Tuning a nanobody against a bacterial putative restriction endonuclease domain-containing protein

The target is a putative restriction endonuclease domain-containing protein, or one domain of it: MGERAIVSAQDPIRLGPHSEPQPDVALLRPRPDFYASAHPGPEDVLLIVEVAETSADYDRTVKIPLYARHGIPEAWLVDLAEERVEIYRQPGPEGYREIHIARRGDMVSPALVPGLAVAIEEILG

The binder starts as this nanobody: QVQLQESGGGLVQAGGSLRLSCAASGSISSTDSMGWYRQAPGKQREFVAISAGRFNMYAGSVKGRFTISRDNAKNTVYLQMNSLEPEDTAVYYCNVFKGWREYWGQGTQVTVSA

Predicted starting complex, target first:
Amino acid sequence: MGERAIVSAQDPIRLGPHSEPQPDVALLRPRPDFYASAHPGPEDVLLIVEVAETSADYDRTVKIPLYARHGIPEAWLVDLAEERVEIYRQPGPEGYREIHIARRGDMVSPALVPGLAVAIEEILG
Amino acid sequence: QVQLQESGGGLVQAGGSLRLSCAASGSISSTDSMGWYRQAPGKQREFVAISAGRFNMYAGSVKGRFTISRDNAKNTVYLQMNSLEPEDTAVYYCNVFKGWREYWGQGTQVTVSA
């Protein structure tokens, strides 16, 4: 696992021929071409973050399972209305097998980028 | 094409503070990534802090001591460095990721004396 990740915001991730979501934030593996020849695929993604003000139910029932089915190793759902971050890990065809809740006061690191610390209160605003 | 100009480095005693600035040429969206890396002599360049949209992310080694902020109207990112330690001595590089391209500044030296 590299010590460095590229932070991408609202850029497409190619999950399949007809699925290119634009997550609010993605942490990507570095590549020499910086994705100039093709958008990142699931194998390039270390973390996806979705921020939901009023769309948390849609994100939880549609986007999170989509990411799990495509093997995205970790996804965070930032639920602004409930003031929490849902951290999803261990993807599989039935969804993520590991779910944790983080709240203000917590510092969380993505599993694949342990040297990076995110203050949950700064995400929630 | 983005050009980056760092400033604010210098020599400071342990326990002191410095504020780094990095101004970007051209249009930078509030969601584009702007941040800081550092490289000490004989070591690899390491992540320090990055700001993208509402997300401010920090290396664990600087958490609680360093604060990243942005002035989007000026296309400028700042790094407020408090409680500096000799281990923070390094060249600090500004970094921008925009349009599937990565841009780097020339670096600014920070030296923290015991």

Residues are numbered sequentially along each chain, without an antibody numbering scheme. All structures and binding effects here are computed predictions, and none has been measured.

In the starting model, the binder's CDR2 covers a hydrophobic patch that includes target Val25, Val49, Leu116, Val118 and Ile123. CDR3 lies against target Ile6, Ser8, Asp11, Phe34, Tyr35, His39 and Pro40. The framework also takes part, meeting target Arg4, Met107, Gly115 and Leu116. This design is the first running best, and each mutant is made from the running best and compared with it.

What does N56P/Y58N/N95T do? It brings a large predicted loss. Originally, binder Asn56 grazes target Glu122, binder Tyr58 forms a backbone hydrogen bond with target Ala117, and binder Asn95 has no steady contact. The mutant cannot be placed reliably on the target. Proline may distort CDR2, but no single substitution can be blamed.

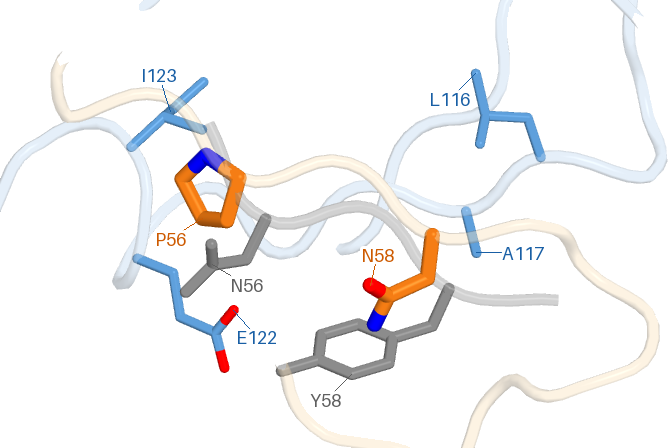
Y58N and N56P near target Ala117 and Glu122, with old side chains gray, new ones orange and target residues blue. These views use one predicted model apiece and draw its polar contacts as dashes; the description keeps to bonds found in a majority of the models.

How does S33G/R54M fare? The predicted loss is large here too. Binder Ser33 rests against target Val7, while binder Arg54 touches target Val51 and hydrogen-bonds to the backbone of target Ile123. Glycine removes a side chain and methionine cannot donate that bond, but with the mutant's position uncertain, the cause stays open.

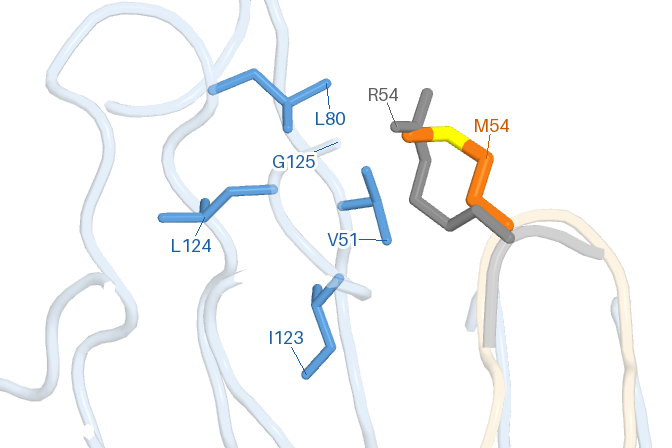
R54M beside target Val51, Leu80 and Ile123.

What comes of I50V/A59L? Predicted binding is essentially unchanged, and the starting design stays. The shorter binder Val50 still meets target Val7, and binder Leu59 only brushes target Gly115, as alanine did. Binder Arg54 picks up target Leu80 without evident benefit.

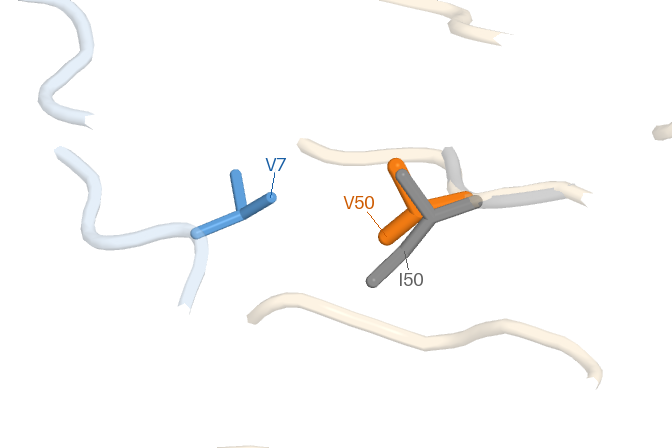
I50V beside target Val7.

What if three aromatic residues change together, in F55S/F97Y/W100F? A large predicted loss follows, with no dependable pose. Beforehand, binder Phe55 sits among target Val25, Val49, Val51 and Ile123, binder Phe97 meets target Ile6 and Ser8, and binder Trp100 lies against target Asp11, Tyr35, His39 and Pro40. A small polar serine seems poorly suited to the hydrophobic patch, though this mutant does not isolate it.

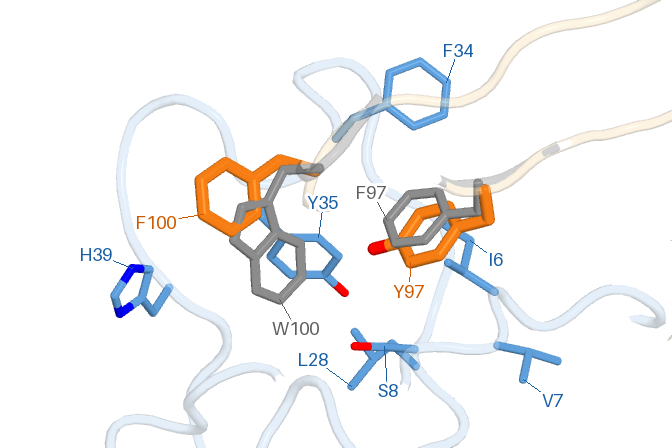
W100F and F97Y, overlaid on the earlier pose, near target Ile6, Phe34, Tyr35 and His39.

What does F55P do alone? It causes a large predicted loss, and the model finds no convincing placement. Proline probably cannot reach across the target's valines as the ring does, and it also constrains the loop's backbone.

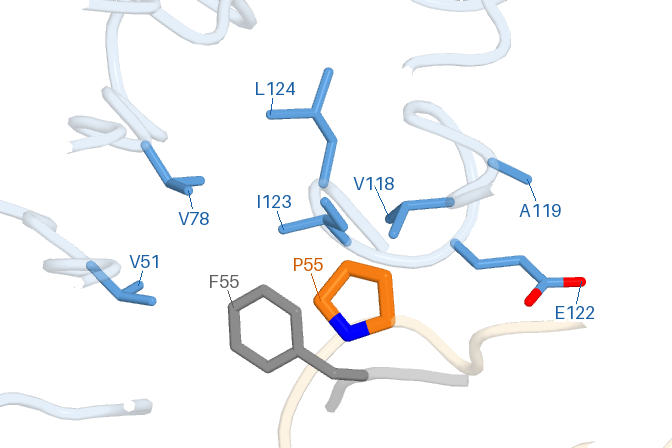
F55P, overlaid on the earlier pose, near target Val51, Val118 and Ile123.

How about F55L/N95L/E102D? This too is a large predicted loss, with an unresolved pose. Leucine keeps binder position 55 hydrophobic but smaller, while binder Asn95 has no stable contact to lose. Aspartate shortens binder Glu102, which forms a salt bridge with target Arg4 and touches target Phe34. These effects cannot be separated.

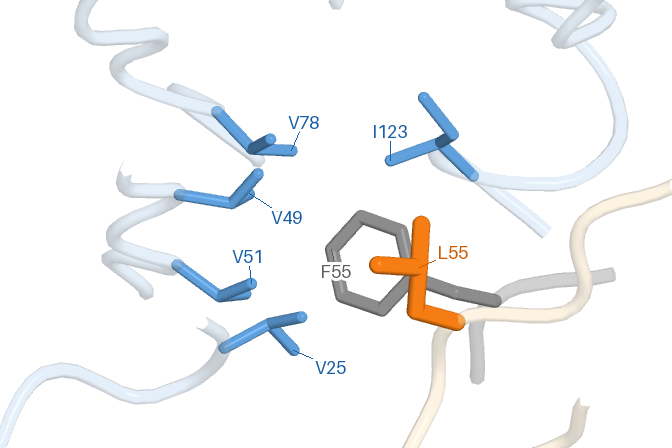
F55L among target Val25, Val49, Val51 and Ile123.

Where does F55G lead? To a large predicted loss, without a reliable complex. Glycine offers the hydrophobic patch no side chain and loosens the loop. Together with the proline result, this suggests that the binder's ring is an anchor.

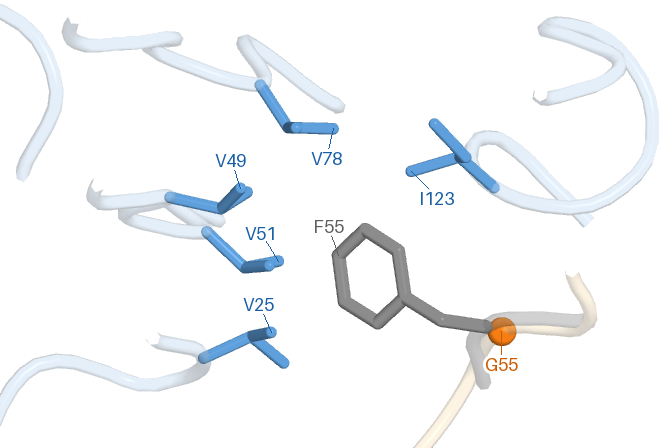
F55G, overlaid on the earlier pose, near target Val25, Val49 and Ile123.

What happens with F97I in CDR3? The predicted loss is large, and the binder's placement becomes uncertain. Isoleucine is hydrophobic too, so the fit against target Ile6 and Ser8 probably depends on a ring's flat shape or reach. The starting design is still the running best.

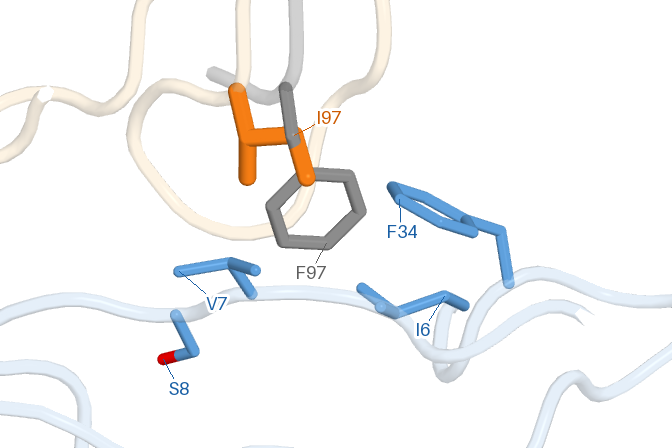
F97I near target Ile6, Ser8 and Phe34.

What does I50V/N56V/A59L yield? A large predicted gain makes it the running best. Binder Val56 packs against target Glu122, which asparagine only grazed. Binder Val50 keeps target Val7, and binder Leu59 skims target Gly115 and Leu116. Nearby, binder Phe55 trades target Val51 and Ile123 for Leu27 and Val118, and binder Arg54 trades target Val51 for Leu80.

Since I50V/A59L alone makes no clear difference, N56V earns the credit in this background. Valine may pack against the glutamate's carbon chain while its branched shape steadies an extended CDR2 backbone.

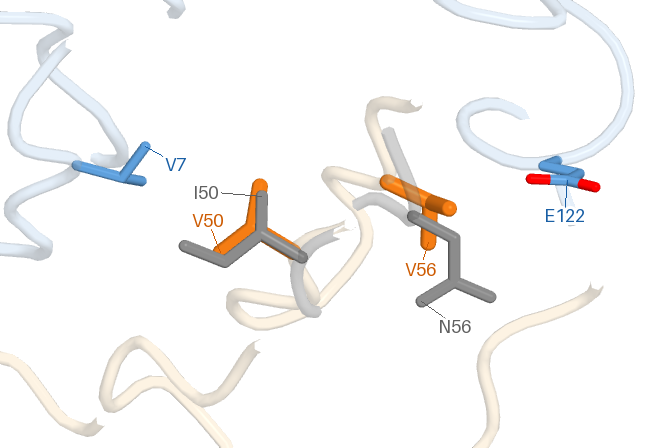
N56V and I50V with target Glu122 and Val7.

What is the effect of W100F/E102V? It gives a predicted gain, and both substitutions carry forward. Binder Phe100 keeps the tryptophan's contacts with target Asp11, Pro12, Tyr35, His39 and Pro40, so the smaller ring appears sufficient. Binder Val102 retains target Phe34 but gives up the salt bridge to target Arg4, and binder Tyr37 switches from target Arg4 to Glu3. The salt bridge seems dispensable, although either substitution could supply the gain.

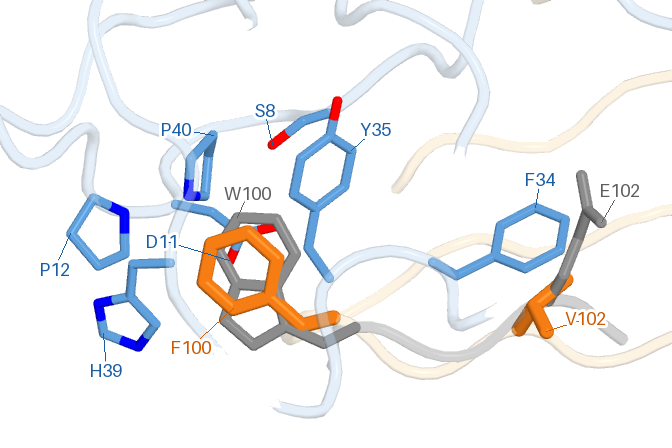
W100F and E102V near target Pro12, Phe34, Tyr35 and His39.

How does L59F/G99D/F100L compare? It shows a large predicted loss. Binder Phe59 now packs against target Gly115, but binder Leu100 loses target Pro12. Binder Asp99 puts a negative charge beside target Asp11, where glycine made only light contact. Repulsion is a plausible cause, perhaps compounded by the missing ring.

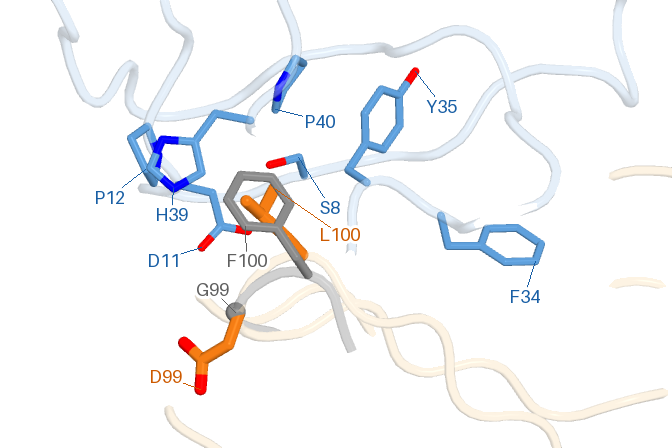
F100L and G99D near target Asp11, Pro12 and Tyr35.

What follows from A52P/F55L? The result is a large predicted loss. Binder Pro52 presses on target Val7 and Val25, which alanine only brushed. Binder Leu55 keeps target Val25, Val49 and Ile123 (a contact the running best has regained) but misses target Leu27 and Val118. A new salt bridge from binder Lys63 to target Glu122 does not compensate. Poorer filling of the patch, a stiffened loop or both may be responsible.

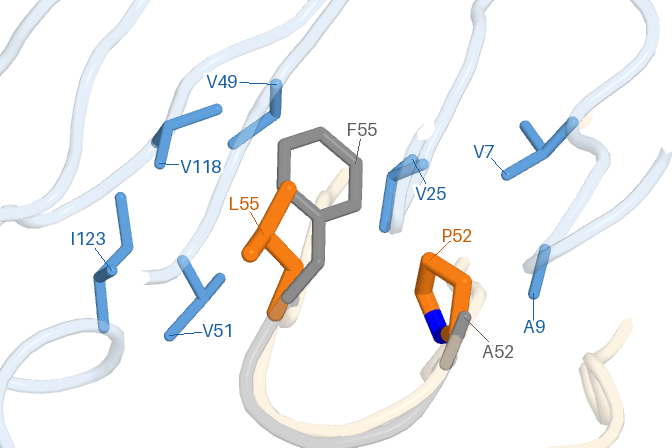
F55L and A52P near target Val7, Val25, Val49 and Val118.

And F100L/V102Y? It produces a predicted loss. Binder Tyr102 keeps target Phe34 and adds target Ile6, but binder Leu100 loses target Tyr35, and binder Phe97 loses a contact it had acquired with target Phe34. Both mutants carrying Leu100 fall behind, which hints at a preference for an aromatic ring, though neither isolates it.

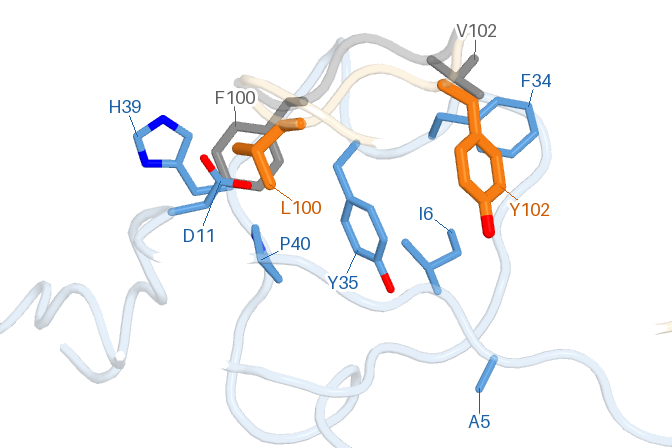
F100L and V102Y near target Ile6, Phe34 and Tyr35.

What does R54P/Y58R do? The prediction is about level, so the running best stands. Binder Pro54 touches target Val51, giving up arginine's packing on target Leu80 and Ile123 and its hydrogen bonds to the target backbone at Ile123 and Leu124. Binder Arg58 keeps the backbone bond to target Ala117 and replaces a hydrogen bond to target Glu122 with a salt bridge. Either the changes offset each other or neither matters much.

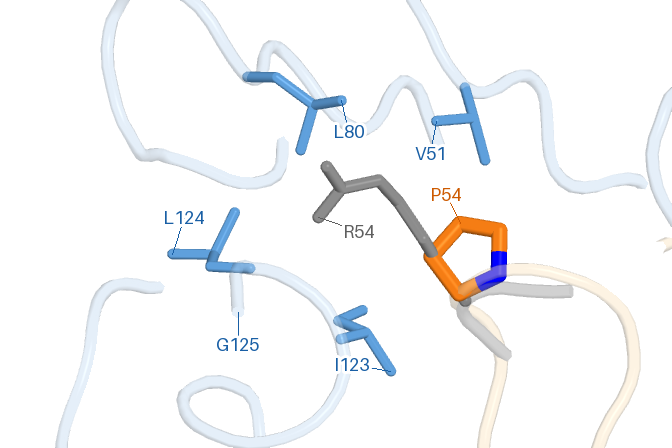
R54P near target Val51, Leu80, Ile123 and Leu124.

How does F97Y fare by itself? It delivers a predicted gain and joins the running best. Binder Tyr97 preserves the ring's packing against target Ile6, Ser8 and Phe34, and adds a hydrogen bond to the backbone of target Phe34. That bond, presumably made by the new hydroxyl, is the likely reason. With Tyr97 and Phe100 both now in the binder, F55S looks the probable cause of the earlier F55S/F97Y/W100F loss.

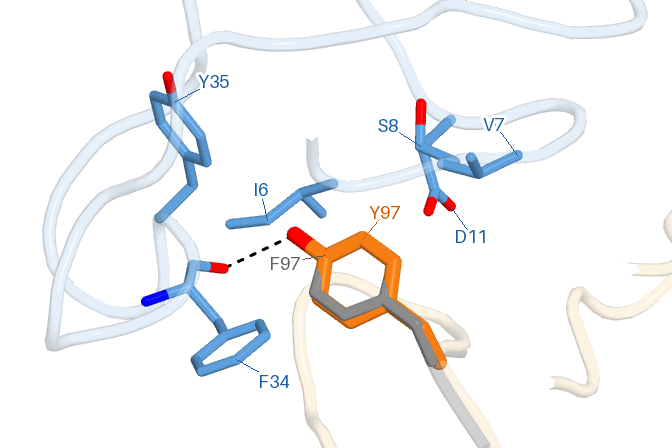
F97Y near target Ile6, Ser8 and Phe34.

What about Y97P at the same position? It incurs a large predicted loss. Binder Pro97 merely skims target Val7 and Phe34, and the ring's packing and hydrogen bond are gone, which probably explains the result. New hydrogen bonds from binder Tyr37 and Gln44 to target Ala5 and Arg4, respectively, do not make up for them.

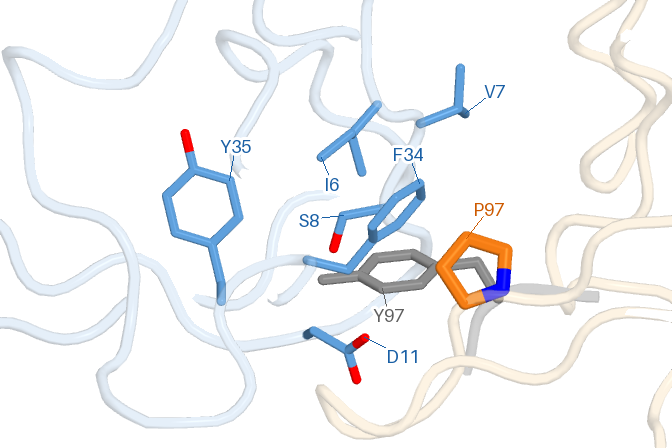
Y97P near target Ile6, Val7 and Phe34.

The best design overall carries I50V/N56V/A59L/F97Y/W100F/E102V, a large predicted gain over the start, with a confidently modelled interface: QVQLQESGGGLVQAGGSLRLSCAASGSISSTDSMGWYRQAPGKQREFVAVSAGRFVMYLGSVKGRFTISRDNAKNTVYLQMNSLEPEDTAVYYCNVYKGFRVYWGQGTQVTVSA

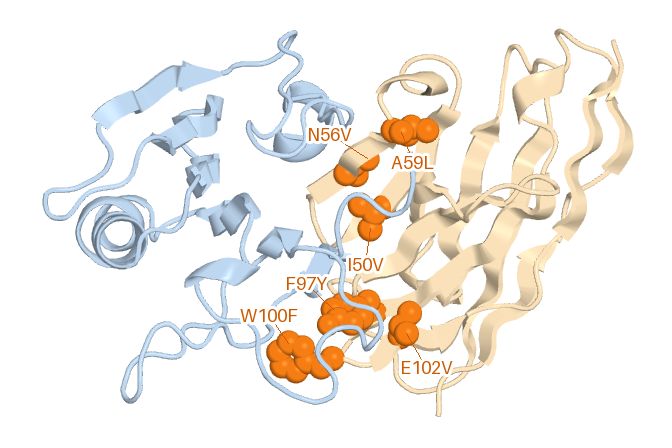
The final complex, with the target pale blue, the binder pale orange and side chains that differ from the start as orange spheres.

Against this target, the predictions favor aromatic rings at three binder positions. Phe55 fills the patch of target Val25, Leu27, Val49, Val118 and Ile123. Tyr97 both packs against and hydrogen-bonds to target Phe34. Phe100, on less direct evidence, suits the surface around target Pro12, Tyr35 and Pro40. Valine is favored at binder position 56 and accommodated at 50 and 102, while binder residues 58 and 60 hold target Ala117 and Gly115 through backbone bonds.

The predictions argue against removing the ring at binder position 55 or 97 and, more tentatively, against leucine at 100 or a negative charge at 99 beside target Asp11. Close nonpolar fit appears to count for more here than salt bridges.